# Editing a minibinder against a streptococcal PqqD family protein

The target is a PqqD family protein from Streptococcus, or possibly one domain of it. The binding site spans several strands, their neighbouring loops and the end of a helix. The binder is a helical miniprotein of 79 residues.

Target sequence: MKEHFIIKGKRDFIVDKVADEYIGYDRLDLEYYAFDEIGAEILYCISKNLSLEKIVELLQQDYEVSNEDCKQSIVSFLEETPILHIIYANLVKSDLYLHLKPFREEK

Starting binder: PSLAEKLREIARYARDPDSPEFRRLVRDPEYAPVIFASAVRAYRGRPSYADAKRRNGGVIPLSLPRMVELYLEWLRANQ

This is the structural model for those sequences.
Amino acid sequence: MKEHFIIKGKRDFIVDKVADEYIGYDRLDLEYYAFDEIGAEILYCISKNLSLEKIVELLQQDYEVSNEDCKQSIVSFLEETPILHIIYANLVKSDLYLHLKPFREEK
Amino acid sequence: PSLAEKLREIARYARDPDSPEFRRLVRDPEYAPVIFASAVRAYRGRPSYADAKRRNGGVIPLSLPRMVELYLEWLRANQ
Repeated sequence: MKEHFIIKGKRDFIVDKVADEYIGYDRLDLEYYAFDEIGAEILYCISKNLSLEKIVELLQQDYEVSNEDCKQSIVSFLEETPILHIIYANLVKSDLYLHLKPFREEK
Repeated sequence: PSLAEKLREIARYARDPDSPEFRRLVRDPEYAPVIFASAVRAYRGRPSYADAKRRNGGVIPLSLPRMVELYLEWLRANQ
């Protein structure tokens, strides 16, 4: 996984690995975010505008998880993340937003 | 500069956390992520850490003042 990447959007969001912590920030904001390695891997895939199916495929290479559980974990991460508004344009480009509320169908 | 050099320089300025020099440093993109990483380590030792992480989808958001408070706590514990 990359130690530095940028999620490009209206304002770039920078992710750096520093002292074994994945740190995300916007150069203009006064707020910083720490991510687990899995969260950082999801964000890296989002920086490449990958689809949900491709992200699941990549994560399953490194983690013992079912397809359905992996999808649910990614969706939950994105729905609950405080940076959803920052990355939303990338989710539109990848069609990932269709899997999130309010667009997703229950069950 | 190396991570160790950055940590030493930050700790030197942190002796006076109200100084304009330290206030500038906590906003410097070269140093702020190093300060934040130390703050997260301090936060992991707090009983509220797991709940804060869960409420934010596995993410820890910290405002600048909270980052500084936790960094200074980390510094005291590691000196």

At the start, binder helix 3 lies across the target's strands, including Val18, Glu21, Ile23 and Tyr25. The loop after binder helix 4 runs alongside target Tyr32 to Phe35 and reaches target Pro82.

Every structure and binding outcome here is computed, and none has been measured. Each step edits the current lead, meaning the best design so far, and is compared with it. Residues belong to the binder unless marked as the target's.

## Step 1

The thing to know about p.Asn56Glu is that it greatly weakens the predicted interaction. Asn56, in helix 4, rests against target Pro82, but with glutamate the complex cannot be modelled reliably. Repulsion from nearby target Glu80 is conceivable, though there is no dependable structure to support it. The starting design remains the current lead.

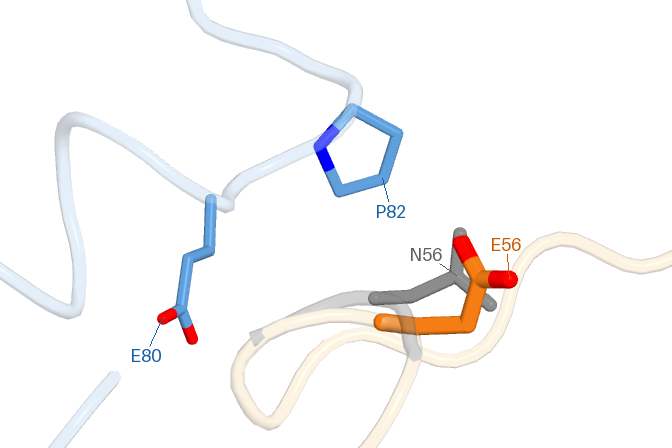
The p.Asn56Glu edit near target Glu80 and Pro82, with the old side chain gray, the new one orange and target residues blue. These views use one predicted model apiece and draw its polar contacts as dashes; the text follows the consensus of the predictions, so the two can differ.

## Step 2

Modelling p.Pro61Val suggests better binding. Both residues lie against target Tyr33 from the binder's loop, while Arg41 loses its hydrogen bond to the backbone of target Ala19. The contacts do not explain the gain, although removing proline's ring may let the loop settle more comfortably. This variant becomes the current lead.

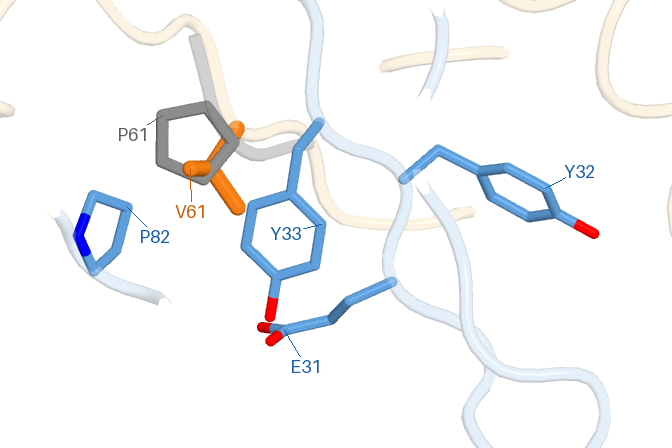
The p.Pro61Val edit with target Tyr32, Tyr33 and Pro82.

## Step 3

The pair p.Asn56Leu + p.Val61Ala appears to have little effect on predicted binding. Leu56 still meets target Pro82, and Ala61 still meets target Tyr33. Both positions may tolerate these nonpolar substitutes, or their effects may cancel. Neither edit is kept.

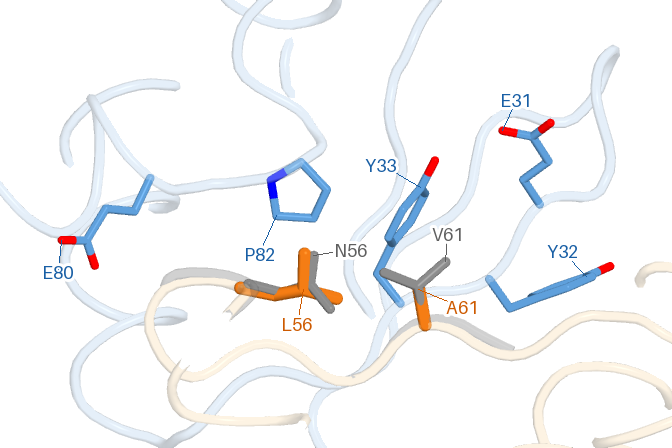
The p.Asn56Leu + p.Val61Ala edits with target Tyr33, Glu80 and Pro82.

## Step 4

It would seem that p.Leu3Ile + p.Val61Ala leaves modelled affinity lower. In helix 1, residue 3 shifts from target Ala19 to target Val18, while Ala61 stays against target Tyr33. Isoleucine suits helices less well than leucine and is a reasonable suspect, but neither edit is tested alone. The current lead stands.

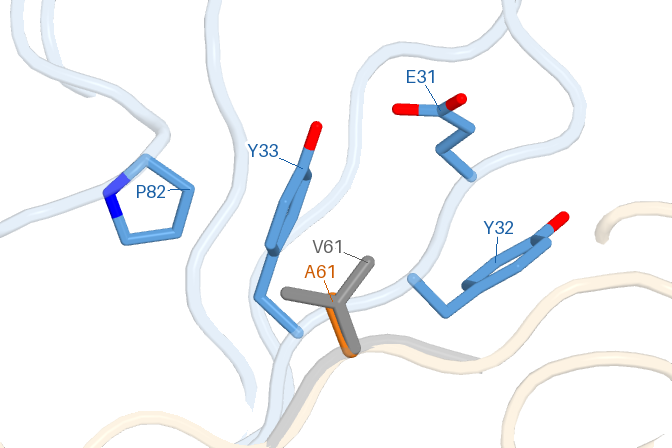
The p.Val61Ala edit with target Tyr32, Tyr33 and Pro82.

## Step 5

Predicted affinity for the p.Ala50Glu + p.Asn56Glu + p.Pro65Asp variant goes up. Positions 50 and 65, in helices 4 and 5, make no lasting target contact before or after. Glu56 only grazes target Glu80 and Pro82, and Arg27 picks up a contact with target Leu30.

The same glutamate fared badly in step 1, so its effect seems to depend on the rest of the binder, and simple repulsion is an incomplete explanation. No single edit can be credited, and all three enter the current lead.

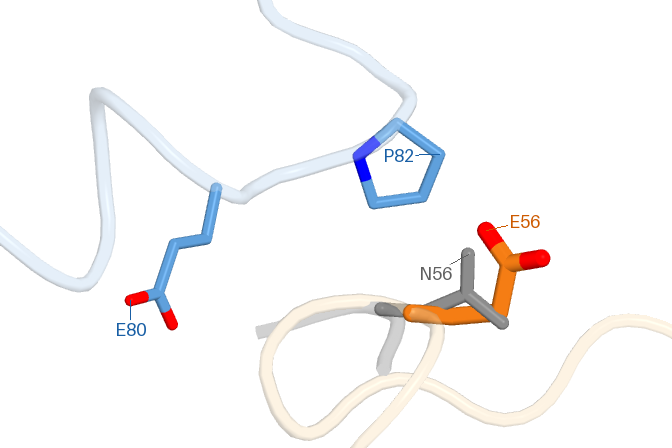
The p.Asn56Glu edit beside target Glu80 and Pro82.

## Step 6

The thing to know about p.Ile60Phe is that it weakens the computed interaction. This loop position keeps its backbone hydrogen bond to target Ala34, which needs no particular side chain. Leu62 gains a backbone bond to target Tyr32, but Arg27 leaves target Leu30. The bulkier ring may shift how the binder sits. Ile60 is retained.

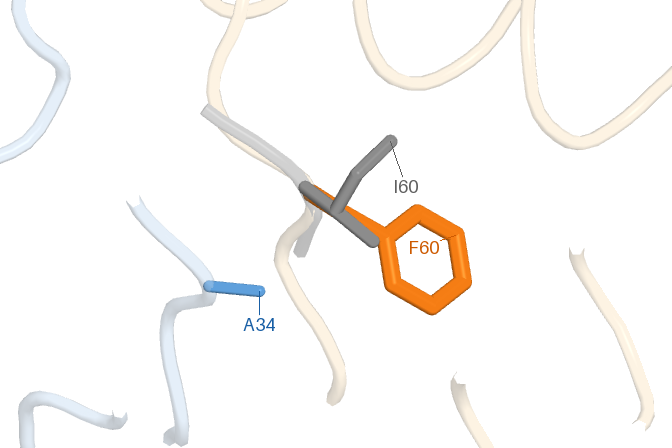
The p.Ile60Phe edit with target Ala34.

## Step 7

Modelling p.Pro33Ala + p.Glu56Ala + p.Val59Trp suggests much poorer binding. In the current lead, Pro33 of helix 3 lies against target Tyr25 and Tyr32, Glu56 is peripheral, and loop residue Val59 nestles among target Tyr33, Phe35 and Pro82. The variant yields no trustworthy complex. Tryptophan may overfill that space, and alanine offers the tyrosines less surface. The set is dropped.

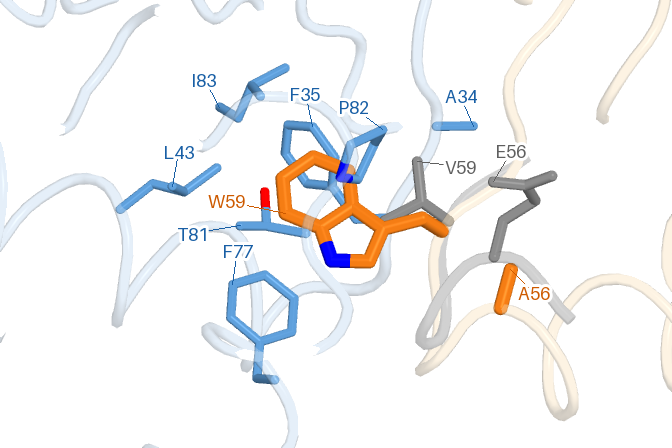
The p.Glu56Ala + p.Val59Trp edits with target Phe35, Phe77 and Pro82.

## Step 8

The combination p.Val34Tyr + p.Arg44Ile + p.Gly58Thr appears to impair predicted binding severely. Beforehand, Val34 in helix 3 brushes target Val18, Arg44 forms a salt bridge with target Glu21, and loop residue Gly58 skims target Ala34 and Asp36. Afterwards, the binder's placement is uncertain. Isoleucine cannot form the salt bridge, and the other edits add bulk, so any of them could contribute. None is kept.

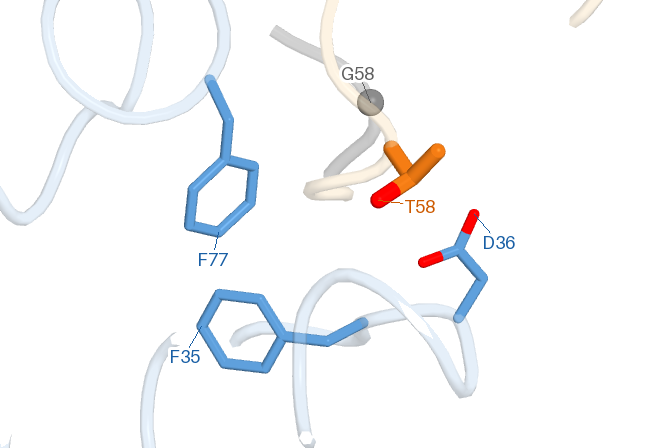
The p.Gly58Thr edit with target Phe35, Asp36 and Phe77.

## Step 9

It would seem that p.Leu3Phe + p.Pro33Asn + p.Ile60Thr leaves expected affinity far lower. The original residues meet target Ala19, target Tyr25 and Tyr32, and the backbone of target Ala34, respectively. No reliable arrangement emerges for the variant. Polar asparagine may suit the aromatic faces less well than proline's ring does, but the edits cannot be separated. The current lead is unchanged.

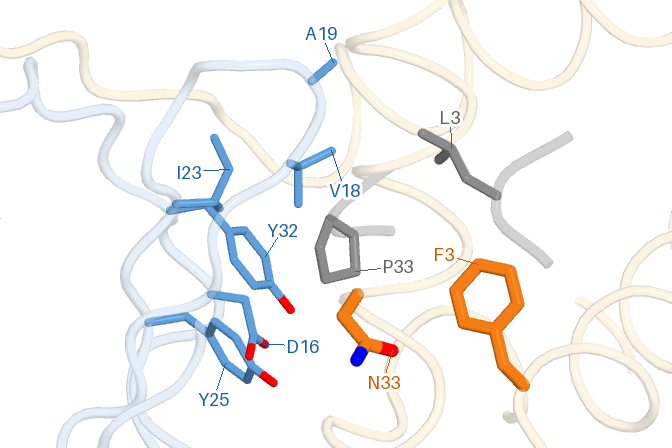
The p.Leu3Phe + p.Pro33Asn edits with target Ala19, Tyr25 and Tyr32.

## Step 10

Predicted affinity for the p.Arg27Lys + p.Pro29Ala + p.Val59Leu variant goes down. Lys27, in helix 2, only brushes target Leu30. Loop residue 29 keeps a faint touch on target Tyr25 but loses that on target Arg27. Leu59 retains valine's partners and adds target Phe77 and Ile83, while Arg41 regains its hydrogen bond to target Ala19. Broader contact evidently need not mean a better fit, and the edits are discarded.

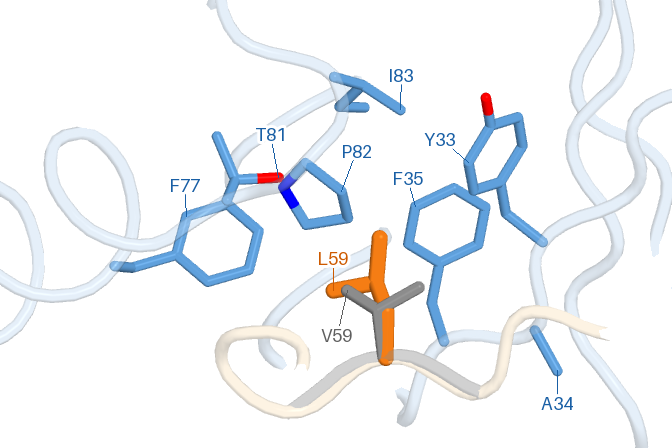
The p.Val59Leu edit with target Tyr33, Phe35, Phe77, Pro82 and Ile83.

## Step 11

The thing to know about p.Arg41Tyr is that it sharply weakens the modelled interaction. Arg41, in helix 3, lies against target Glu21, whereas tyrosine finds no steady partner. Leu3 also leaves target Ala19 and Ala37 leaves target Ile23, although Leu62 gains a backbone bond to target Tyr32. A flexible, positive side chain probably suits this acidic spot better than a neutral ring. Arg41 stays.

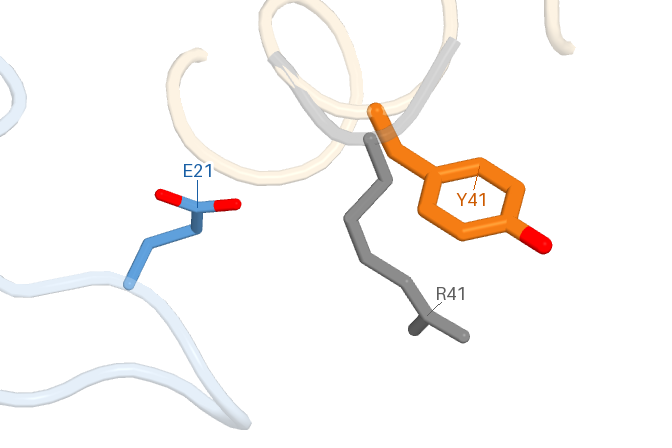
The p.Arg41Tyr edit with target Glu21.

## Step 12

Modelling p.Arg27Leu + p.Val40Arg + p.Leu62Met suggests far poorer binding. Leu27 has only a glancing contact with target Leu30. In helix 3, Arg40 keeps valine's contacts with target Glu21 and Ala34 and adds a salt bridge to that glutamate. Loop residue 62 goes from grazing target Tyr32 to bonding with its backbone. Pro33 also reaches target Ile23, and Leu64 bonds to the backbone of target Leu30.

These gains do not explain the result. Arginine may be too large for position 40, but it is not tested alone. The set is rejected.

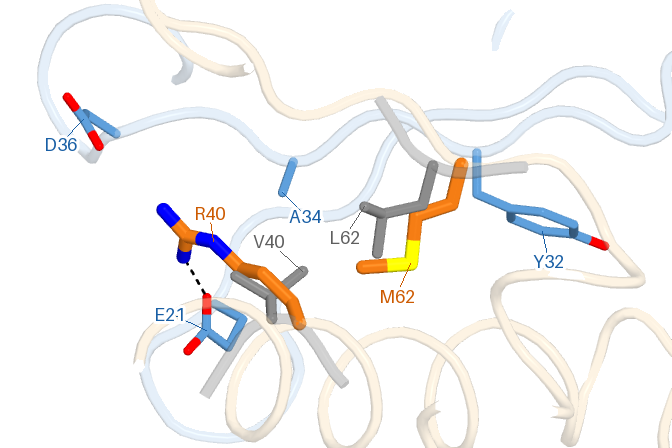
The p.Val40Arg + p.Leu62Met edits with target Glu21, Tyr32 and Ala34.

## Step 13

The pair p.Phe36Tyr + p.Leu62Val appears to impair computed binding greatly. Phe36, central to helix 3, sits among target Ile23, Tyr32, Tyr33 and Ala34, while Leu62 just reaches target Tyr32. The variant cannot be placed with confidence. Burying a hydroxyl in this largely nonpolar patch could be costly, though valine may share the blame. Neither edit is kept.

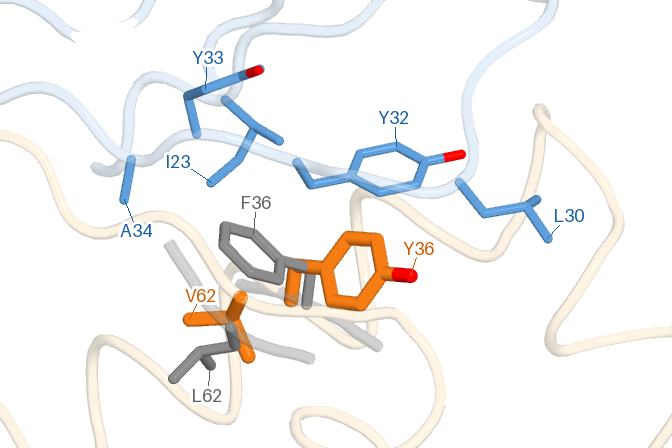
The p.Phe36Tyr + p.Leu62Val edits with target Ile23, Tyr32, Tyr33 and Ala34.

## Step 14

It would seem that p.Arg44Asp leaves predicted affinity much lower. Arg44's salt bridge with target Glu21 is removed, and no dependable complex results. Aspartate brings negative charge towards that glutamate and neighbouring target Asp20. This single edit supports a need for positive charge here, consistent with step 8. Arg44 stays.

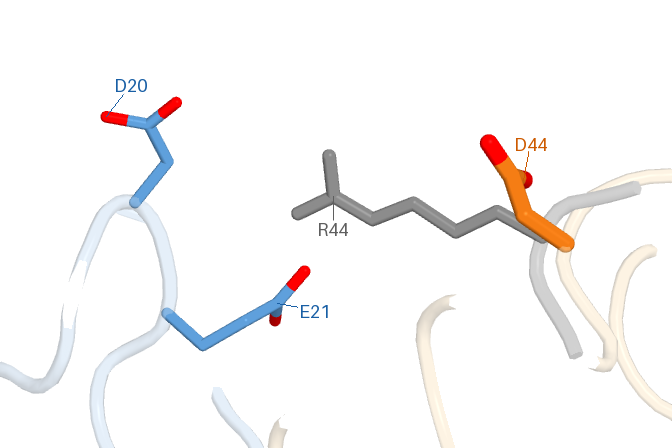
The p.Arg44Asp edit with target Asp20 and Glu21.

## Step 15

Predicted affinity for the p.Pro20Glu + p.Val59Ile + p.Val61Tyr variant goes down steeply. Position 20, in helix 2, has no steady target contact either way. Ile59 extends valine's reach to target Phe77 and Thr81. Tyr61 keeps target Tyr33 but trades target Pro82 for Glu31. The enlarged loop may fit awkwardly, or losing Pro20 may disturb the fold. The current lead stands.

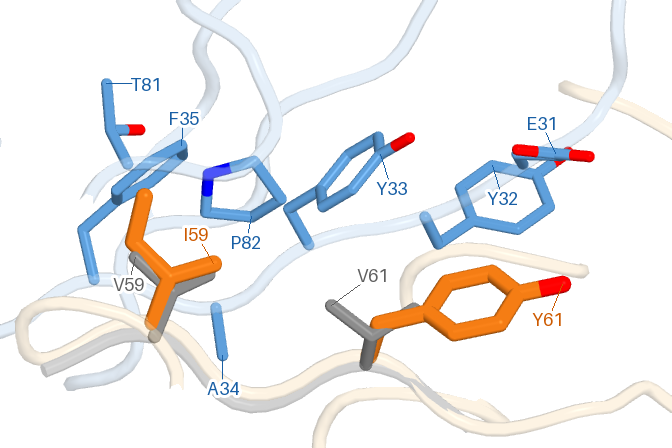
The p.Val59Ile + p.Val61Tyr edits with target Glu31, Tyr33, Phe35 and Pro82.

## Step 16

The thing to know about p.Arg27Gln is that it leaves the predicted interaction essentially alone. Glutamine rests against target Leu30 as arginine does, suggesting that this contact does not need a positive charge. With no clear gain, Arg27 is retained.

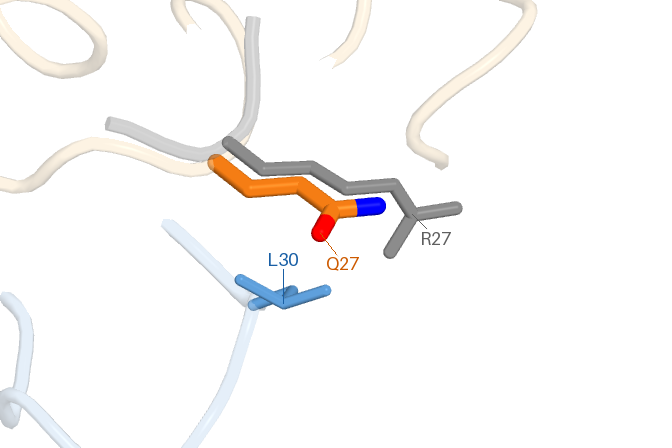
The p.Arg27Gln edit with target Leu30.

## Step 17

Modelling p.Pro1Met + p.Ser38Leu suggests much better binding. The first residue makes no lasting target contact in either form. In helix 3, Ser38 has none either, whereas Leu38 lightly touches target Ala19. Val34 now settles against target Val18 and Arg41 forms a salt bridge with target Glu21, while Leu3 leaves target Ala19.

Leucine favors helices more than serine does and may help seat helix 3, though its contribution cannot be separated from methionine's. Both edits join the current lead.

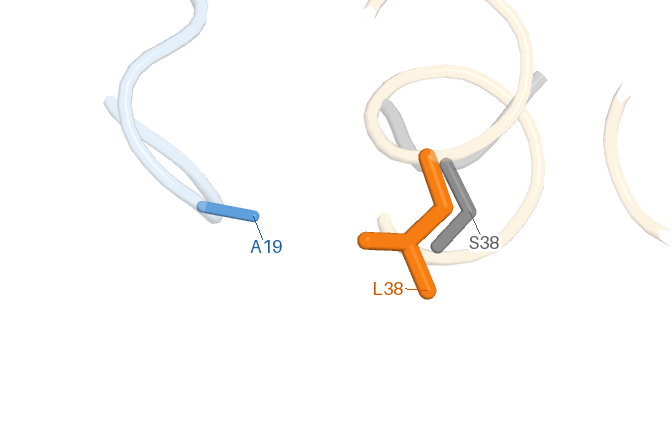
The p.Ser38Leu edit with target Ala19.

## Step 18

The pair p.Ala37Leu + p.Val40Thr appears to impair expected binding severely. On helix 3, Ala37 fits against target Val18, Glu21 and Ile23, and Val40 against target Glu21 and Ala34. The variant has no convincing bound arrangement. Leucine may push the helix off the strands, and threonine puts a hydroxyl where a methyl group sat. Both edits are dropped.

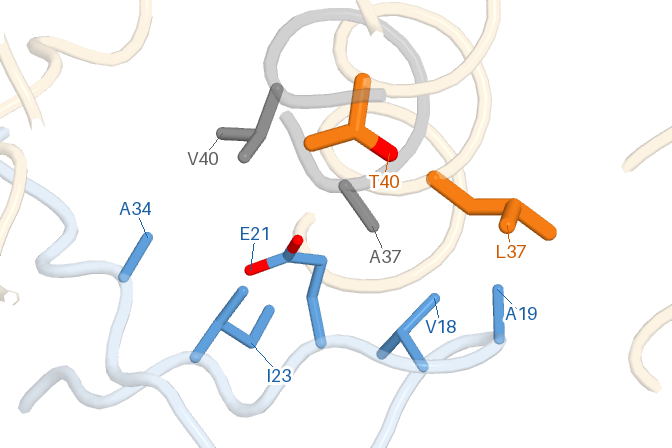
The p.Ala37Leu + p.Val40Thr edits with target Val18, Glu21, Ile23 and Ala34.

## Step 19

It would seem that p.Ala32Val leaves modelled affinity far lower. Valine still meets target Tyr32, but along the same helix Pro33 loses that tyrosine, Val34 loses target Val18 and Ala37 loses target Ile23. Meanwhile Val61 reaches target Pro82, and Leu62 and Leu64 gain backbone bonds to target Tyr32 and Leu30. The branched side chain may tilt helix 3 away, at a cost these gains cannot repay. Ala32 stays.

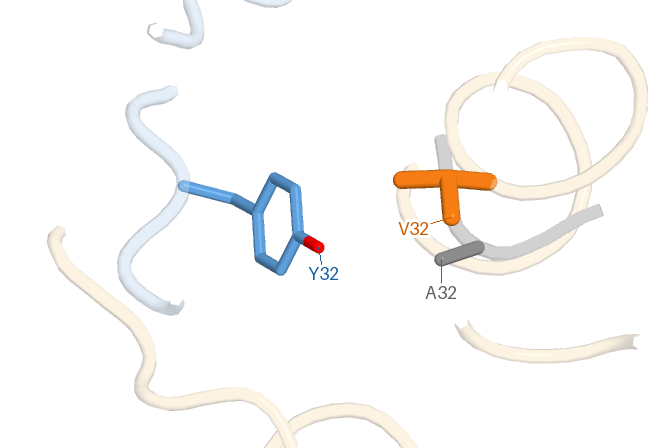
The p.Ala32Val edit with target Tyr32.

## What this target wants from a binder

The best design comes from step 17 and carries p.Pro1Met + p.Ser38Leu + p.Ala50Glu + p.Asn56Glu + p.Pro61Val + p.Pro65Asp. Its interface is modelled with confidence, and its predicted binding is far better than the starting design's.

Final binder: MSLAEKLREIARYARDPDSPEFRRLVRDPEYAPVIFALAVRAYRGRPSYEDAKRREGGVIVLSLDRMVELYLEWLRANQ

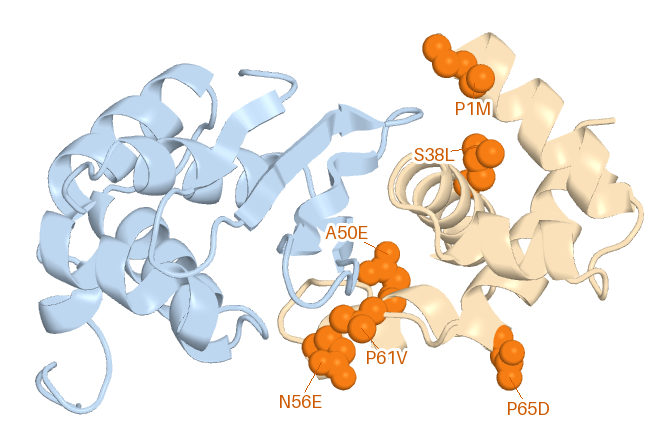
The whole final complex, with the target pale blue, the binder pale orange and side chains that differ from the start as orange spheres.

The predictions favor a closely seated helix 3. Ala32 and Ala37 supply small side chains against target Tyr32 and the target's Val18 to Ile23 stretch. Pro33, Val34, Phe36 and Val40 supply nonpolar surface, with Phe36 in the patch around target Ile23 and Tyr32. Long, positive side chains at 41 and 44 pair with target Glu21. Single edits support the choices at 32, 41 and 44, while the others rest on contacts and combined edits.

In the loop, the predictions favor compact nonpolar residues: Val59 among target Tyr33, Phe35 and Pro82, Val61 against target Tyr33, and Ile60 with its backbone bonded to target Ala34.

They argue against removing the positive charges near target Glu21 or enlarging positions 32 and 60, and more tentatively against added bulk or polarity elsewhere in the core of the interface. Extra contacts alone are a poor guide, since several variants gain them while predicted binding falls.